A binder for this site on archaeal small ribosomal subunit protein uS9 faces a mixed surface. The helices carry oily leucines and methionines right beside charged lysines and glutamates, and covering the first kind risks stripping water from the second. The binder here is a nanobody.

Target sequence: MVIETSGARKTAVARATIREGKGRIRINGVPIEIYQPELAKLKMMEPVMLAGDKISKIDISVNMRGGGVIGQAEAARTAISRALVDFFKDQDLEKTFKEYDRALLVNDVRKKLPKKPGGTGARKKKQKSYR

Starting nanobody: QVQLQESGGGLVQAGGSLRLSCTTSGRTSSISILSWFRQAPGEEREFVGAILVKVGTTDYADSVKGRFTISRDNAKNTFYLQMNSLKTEDTAVYYCAALADVPDGGDQYTTYWGQGTQVTVSS

In silico complex, binder last:
């Protein structure tokens, strides 16, 4: 089983591919263990460290394009986090990621209620349409 | 803003131990990763280890695994690097570095560095 996920920040895009494996993680073809710059590596490693022993059961390949070093690291950490949750279908892991940093899975804030245009009580669009 | 100050460096014989401190101040609750680096004269700065502050999970460079340990004391806003079984190759200036999340930026981080503390391991 092979699963693909993605992440994005500004102009940076990352695509992660996850499959059964032995814990090998590569970033643009380079093993994550030797990826530079080291602080960007550590940011991408956050979901990996949080997933713990589950990593030994999978391989992940990440391809990143665009943006700068900070944006790529953020995009990659989101792609990796989504890949881990989707592959394992593990609600406890998903909860761990959300509690650690919601940006691992979704950088998204939605309005709670549907909104109507119009100032005074928001009727149907026909009410506003004379033309 | 985060400020970092290293302390605890000095001269120690090979095989000995030393504990470095990194005292943090300012917006310390924004620190997500605290890490240690070192730089010997004429060499590039080298990763030593890091801790995920929120959960306490650590990772270390292969050259120091089993000898160095990162810990923290939240009451003192201080992180420690315990260095055991020191070798002459461990001689360097040691720096702590913090990656801090930007609270209203959502997906950005900023890096802060200390000024460094010298560790010298004599044979």
């Amino acid at each position: 089983m092979v699963i693909e996920t993605s992440g994005a920040r500004k102009t940076a895009v990352a695509r992660a591919t996850i499959r059964e494996g032995k814990g090998r993680i590569r970033i643009n073809g380079v093993p994550i263990e030797i990826y530079q710059p080291e602080l960007a590596k550590l940011k991408m490693m956050e979901p990996v460290m949080l997933a713990g022993d589950k990593i030994s059961k999978i391989d992940i390949s990440v391809n990143m394009r665009g943006g700068g070093v900070i944006g790529q690291a953020e995009a990659a950490r989101t792609a990796i986090s989504r890949a881990l949750v989707d592959f394992f279908k593990d609600q406890d892991l998903e909860k761990t990621f959300k509690e650690y940093d919601r940006a691992l899975l979704v950088n998204d804030v939605r309005k709670k209620l549907p909104k109507k245009p119009g100032g005074t009580g928001a009727r149907k669009k026909k009410q506003k349409s004379y033309r | 803003q985060v400020q970092l100050q290293e302390s605890g460096g000095g001269l120690v014989q090979a095989g000995g131990s030393l504990r470095l401190s990194c005292t943090t101040s300012g917006r310390t609750s924004s620190i997500s990763i605290l890490s240690w680096f070192r730089q010997a004269p004429g060499e590039e700065r080298e990763f030593v280890g890091a801790i995920l502050v929120k959960v306490g999970t650590t990772d270390y460079a292969d050259s120091v695994k089993g000898r160095f340990t990162i810990s923290r004391d939240n009451a003192k806003n201080t992180f420690y690097l315990q260095m055991n079984s020191l070798k002459t190759e461990d001689t360097a200036v040691y720096y702590c570095a913090a990656l801090a999340d930007v609270p209203d930026g959502g997906d950005q981080y900023t890096t802060y560095w200390g000024q460094g503390t010298q560790v010298t391991v004599s044979s």

Nothing was tested at the bench: the structures and all effects on binding are a model's predictions. Each round alters the best design so far, called the template, and is compared with it. Residues are numbered sequentially along each chain, not by an antibody scheme.

Round 1 makes the change V55Y in the nanobody's CDR2 loop, where valine rests against the target's L50. This is expected to hurt badly. The variant has no reliable pose, so there are no contacts to read, though tyrosine's polar hydroxyl may be a poor neighbour for an oily patch.

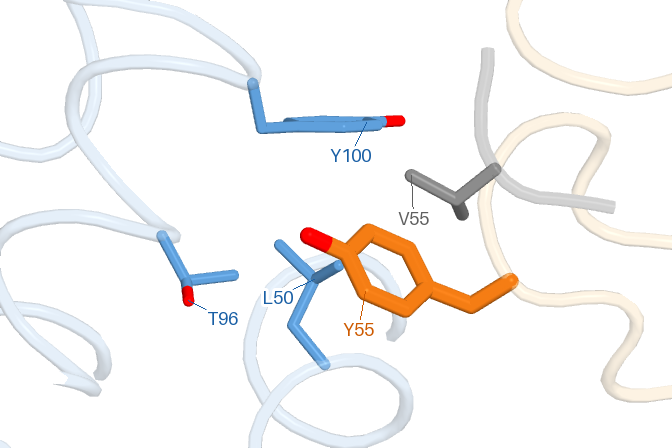
V55Y beside target L50, T96 and Y100, with the old side chain in gray, the new one in orange and target residues in blue. The close-ups each come from a single predicted structure, whose polar contacts are dashed; a bond that most other predictions lack is treated as absent in the text.

Next door, round 2 tries K54I. The lysine hydrogen-bonds to the backbone of target E99 and Y100 and also leans on Y100. Replacing it is expected to hurt a great deal, and the model cannot place the nanobody with confidence. Isoleucine's side chain cannot donate hydrogen bonds, which is probably the trouble.

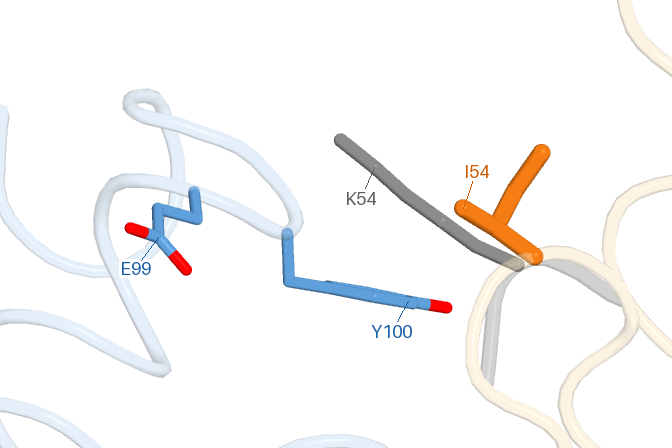
K54I with target E99 and Y100.

Round 3 moves to CDR3 with Y109F, removing the hydroxyl from a ring that touches target K43 and I70. The change is expected to help greatly, and it enters the template. Phenylalanine keeps both contacts and adds target A73 and E74, while binder L99 gains target K43 and binder W113 gains target L39. With no hydroxyl to keep solvated, the ring can plausibly settle closer to the helices.

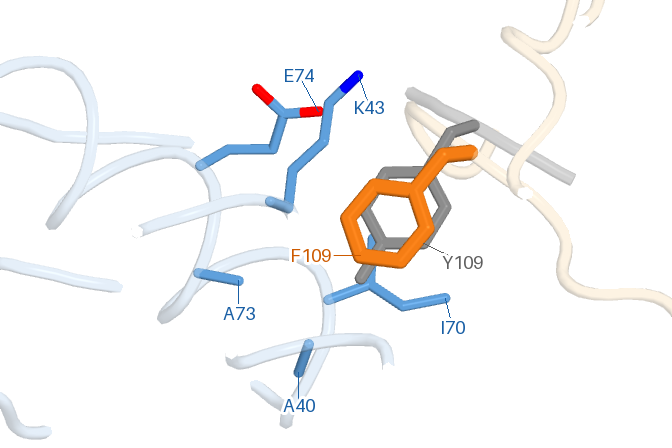
Y109F among target A40, K43, I70, A73 and E74.

In round 4, L99F enlarges a CDR3 leucine that lies against target L39 and K43. The model expects this to hurt severely. The ring keeps L39 but trades K43 for L42, and target L39 loses binder F37 and W113 while picking up F109. The extra bulk seems to disturb the packing its neighbours share.

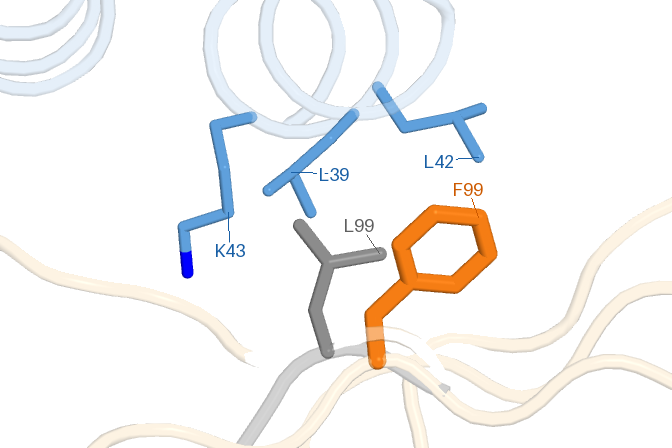
L99F next to target L39, L42 and K43.

Round 5 swaps one isomer for another, I33L, at a CDR1 position touching target L42 and E46. It is expected to hurt badly. Leucine holds on to L42 but loses E46. Since the two side chains are equal in size, the position of the branch probably matters.

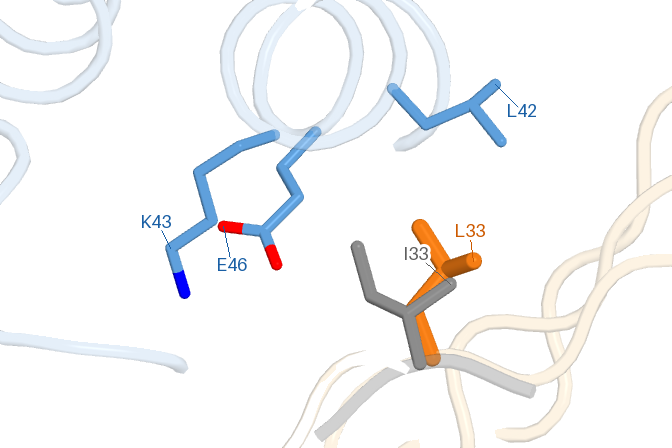
I33L with target L42, K43 and E46.

T57F, in round 6, puts a ring where a CDR2 threonine meets target M49. This too is expected to hurt a lot. The phenylalanine reaches target L42 as well as M49, but the whole pose shifts. Binder F47, L52 and V55 gain contacts, while I33 loses target E46 and binder F37 loses target E38 and L42. Making room for the ring apparently unseats other parts of the interface.

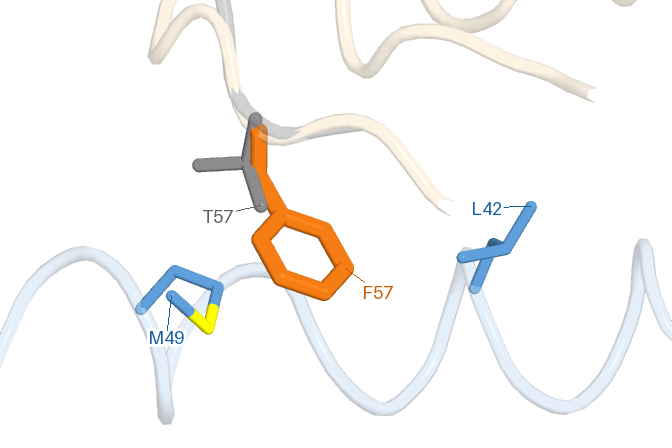
T57F near target L42 and M49, with the old binder laid onto the new pose.

Round 7 removes a CDR3 side chain with Q108G. The glutamine only grazes target I70 and E74. Losing it is expected to help, so G108 joins F109 in the template. Glycine grazes the same two residues, which leaves the gain unexplained by contacts. A more permissive backbone may let the loop sit comfortably.

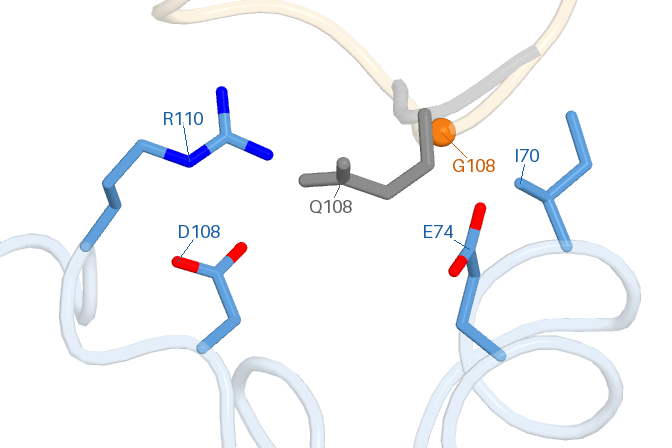
Q108G with target I70, E74, D108 and R110.

Round 8 neutralizes a CDR3 charge with D104Q, where the aspartate lies against target R110 and forms a salt bridge with it. Predicted binding is about the same, and the template stands. Glutamine makes no lasting contact with the target, suggesting that the bridge is worth little, as is common for ion pairs exposed to water.

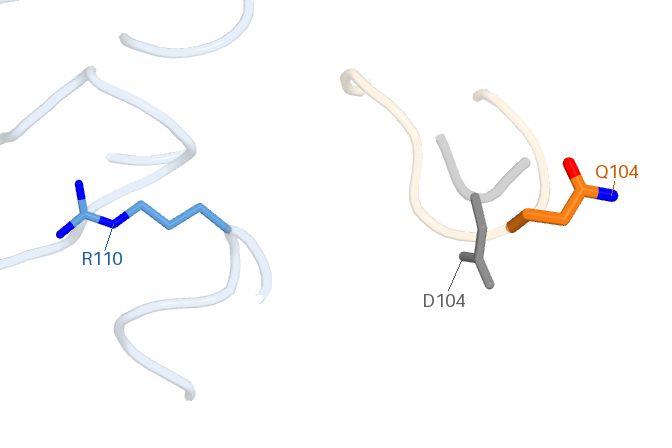
D104Q and target R110.

Round 9 pairs S32D with D104E. Binder S32, in CDR1, hydrogen-bonds to target K43, and binder D104 has its bridge to target R110. Together the changes are expected to make little difference, and neither is kept. The new D32 forms a salt bridge with K43, while E104 finds no steady partner. Binder D101 and D107 lose their bridges to target K43 and K10, and binder R45 gains one to target E38. The charges seem mostly to exchange partners.

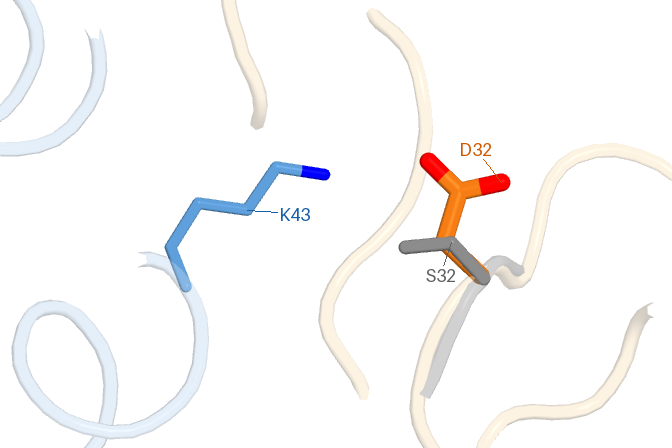
S32D beside target K43, with the old binder laid onto the new pose.

In round 10, I33V trims one carbon from the isoleucine, which in the current template touches target L42, K43 and E46. The trim is expected to hurt greatly. Valine retains only E46, although binder L99 picks up L42. Taken with the leucine variant, this suggests that the position needs both isoleucine's reach and its branching.

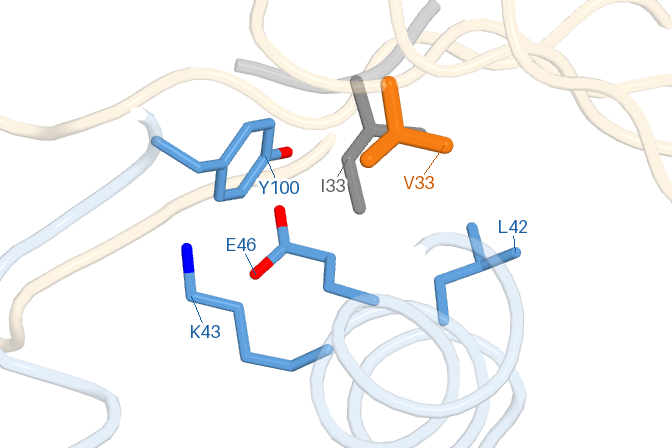
I33V among target L42, K43, E46 and Y100.

Round 11 tries F109R, replacing the ring that sits against target K43, I70 and A73. Arginine is expected to hurt severely, and no dependable pose emerges. A likely reason is that it brings a positive charge into a largely nonpolar contact, right beside a target lysine.

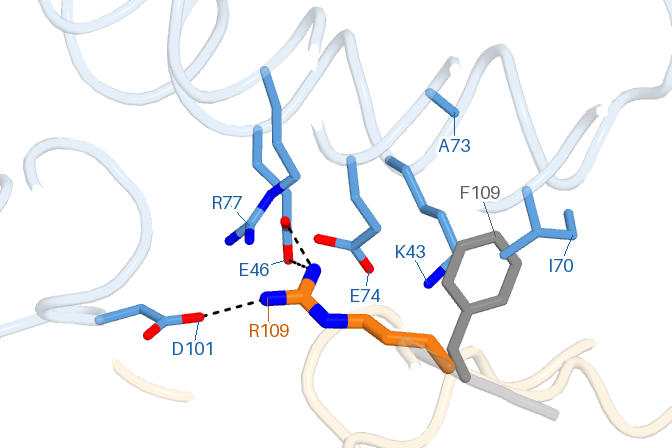
F109R with target residues including K43, I70, A73, E74 and R77.

Round 12 combines S35W and D104Y. The CDR1 serine just brushes target L39 and L42, and the aspartate pairs with target R110. The combination is expected to hurt badly, leaving the model unsure where the nanobody sits. Because position 104 has tolerated two other residues, crowding by tryptophan is the stronger suspect, but neither change is tested alone.

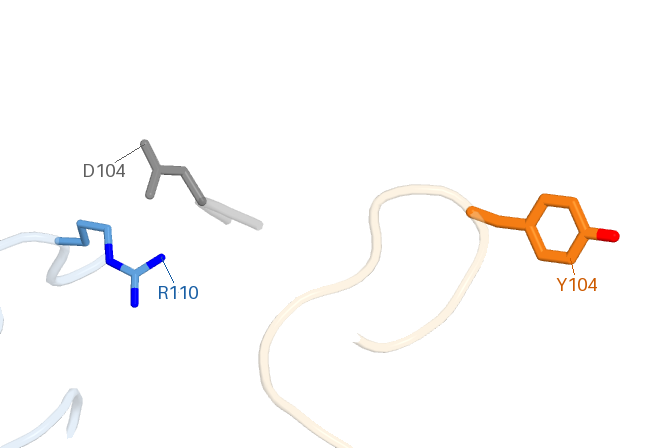
D104Y near target R110, with the variant laid onto the earlier design's pose.

Two CDR3 changes, D101E and G108N, make up round 13. Binder D101 forms a salt bridge with target K43, and the glycine lightly touches target I70 and E74. The model expects the pair to hurt a great deal. E101 has no stable contact, and N108 merely skims target R9. Elsewhere the packing rearranges, with binder F47 moving from target L42 to K41 and binder F37 and V55 losing target L39 and Y100. The lost bridge, the loss of glycine's flexibility or both could be responsible.

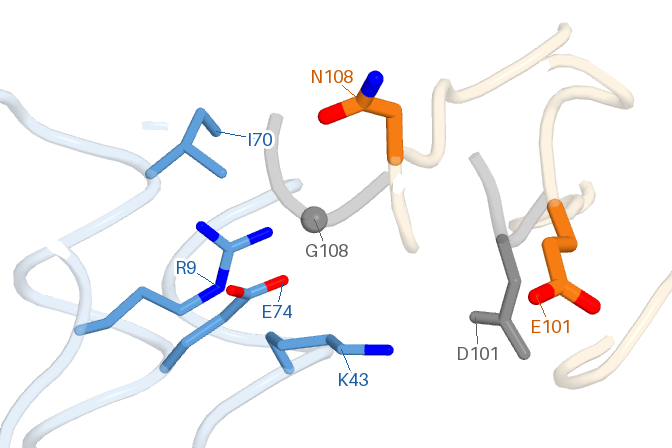
G108N and D101E with target R9, K43, I70 and E74.

Round 14 makes P103E at a CDR3 proline with no consistent target contact. It is expected neither to help nor to hurt, and proline stays. Glutamate also remains clear of the target, which probably explains the tolerance. Contacts gained elsewhere, including a bridge from binder R45 to target E38, bring no evident benefit.

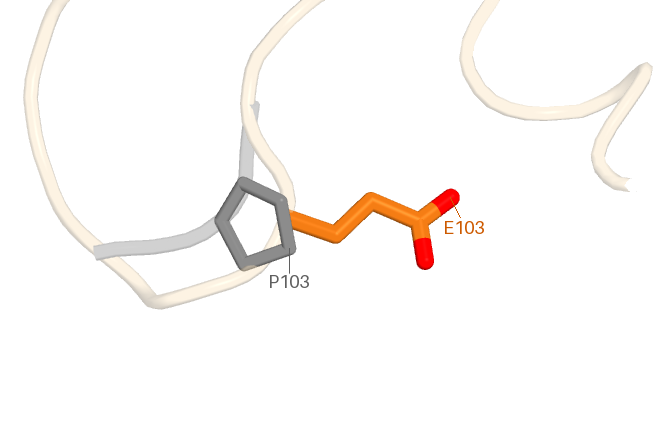
P103E, with no target residue close enough to be drawn.

Round 15 introduces two arginines, I33R and D107R. The isoleucine contacts target L42, K43 and E46, while the CDR3 aspartate bridges to target K10 and rests on I70. These changes are expected to hurt heavily, and the variant has no trustworthy pose. Each puts a long, positive side chain near a target lysine, so either could be at fault.

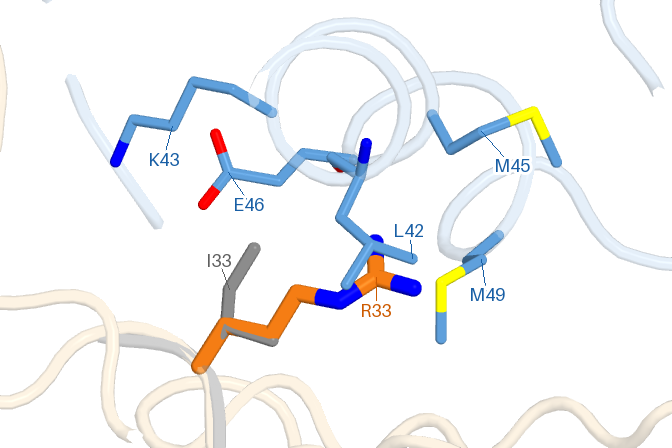
I33R among target L42, K43, M45, E46 and M49, with the variant laid onto the earlier design's pose.

In round 16, L52M alters a CDR2 leucine nestled among target E46, M49, L50 and Y100. Methionine is expected to hurt a lot. It touches the same residues, and the contact that disappears is in another loop, the bridge from binder D107 to target K10. The contacts explain little here, though a more flexible side chain may cost more to hold in place.

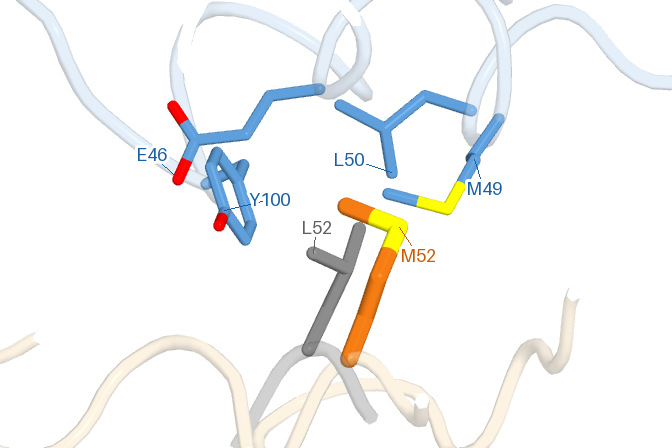
L52M with target E46, M49, L50 and Y100.

Round 17 brings together V55F in CDR2 and T111L in CDR3. In the template, the valine touches target Y100 and the threonine touches target L39. The pair is expected to help greatly, and both changes are kept. F55 spreads over target L50, T96, E99 and Y100, while L111 covers target E38, L39 and L42. Binder S35, R45 and F47 also gain contacts, although F37 loses target L39.

Both new side chains plausibly bury more nonpolar surface, and the credit cannot be divided. The contrast with V55Y might reflect tyrosine's hydroxyl, but that change was made in a different template and without L111.

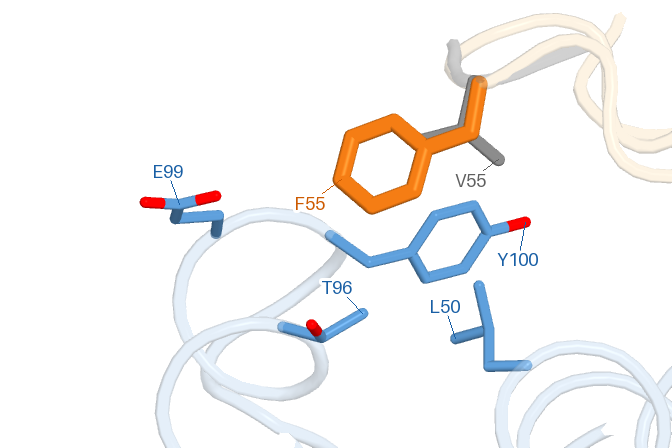
V55F against target L50, T96, E99 and Y100.

The best design overall carries V55F, Q108G, Y109F and T111L. It has a confidently modelled interface and is predicted to bind far better than the starting nanobody.

Final nanobody: QVQLQESGGGLVQAGGSLRLSCTTSGRTSSISILSWFRQAPGEEREFVGAILVKFGTTDYADSVKGRFTISRDNAKNTFYLQMNSLKTEDTAVYYCAALADVPDGGDGFTLYWGQGTQVTVSS

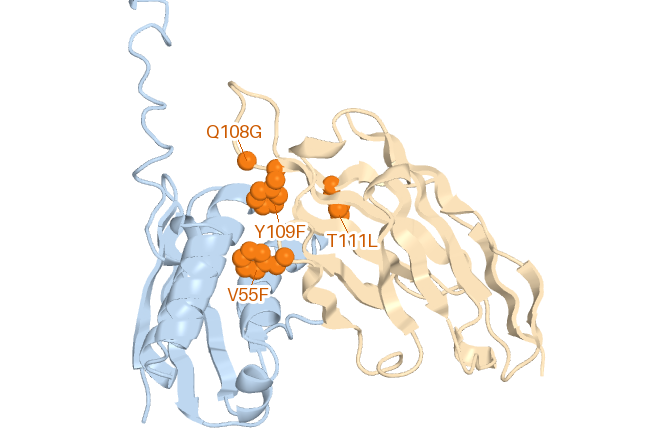
The whole final complex, with the target in pale blue, the binder in pale orange and the side chains that differ from the start as orange spheres.

The predictions favor a binder that covers this target's helices with closely fitted nonpolar side chains. Around target L39, L42, K43 and I70, that means isoleucine at binder position 33, leucine at 99 and phenylalanine at 109, with glycine preferred at 108 and the framework's F37 and F47 adding contact. Around target M49, L50 and Y100, they favor leucine at binder position 52, along with a lysine at 54 that can hydrogen-bond to the target backbone. Phenylalanine at 55 and leucine at 111 are favored as a pair.

Binder positions 103 and 104 look tolerant, and rearranging salt bridges offers no predicted gain. The changes to avoid are arginine in the nonpolar contact at 109, tyrosine at 55 or 109, and bulky rings at 57 or 99. At 33 and 52, even close chemical relatives of the existing side chains are expected to hurt badly.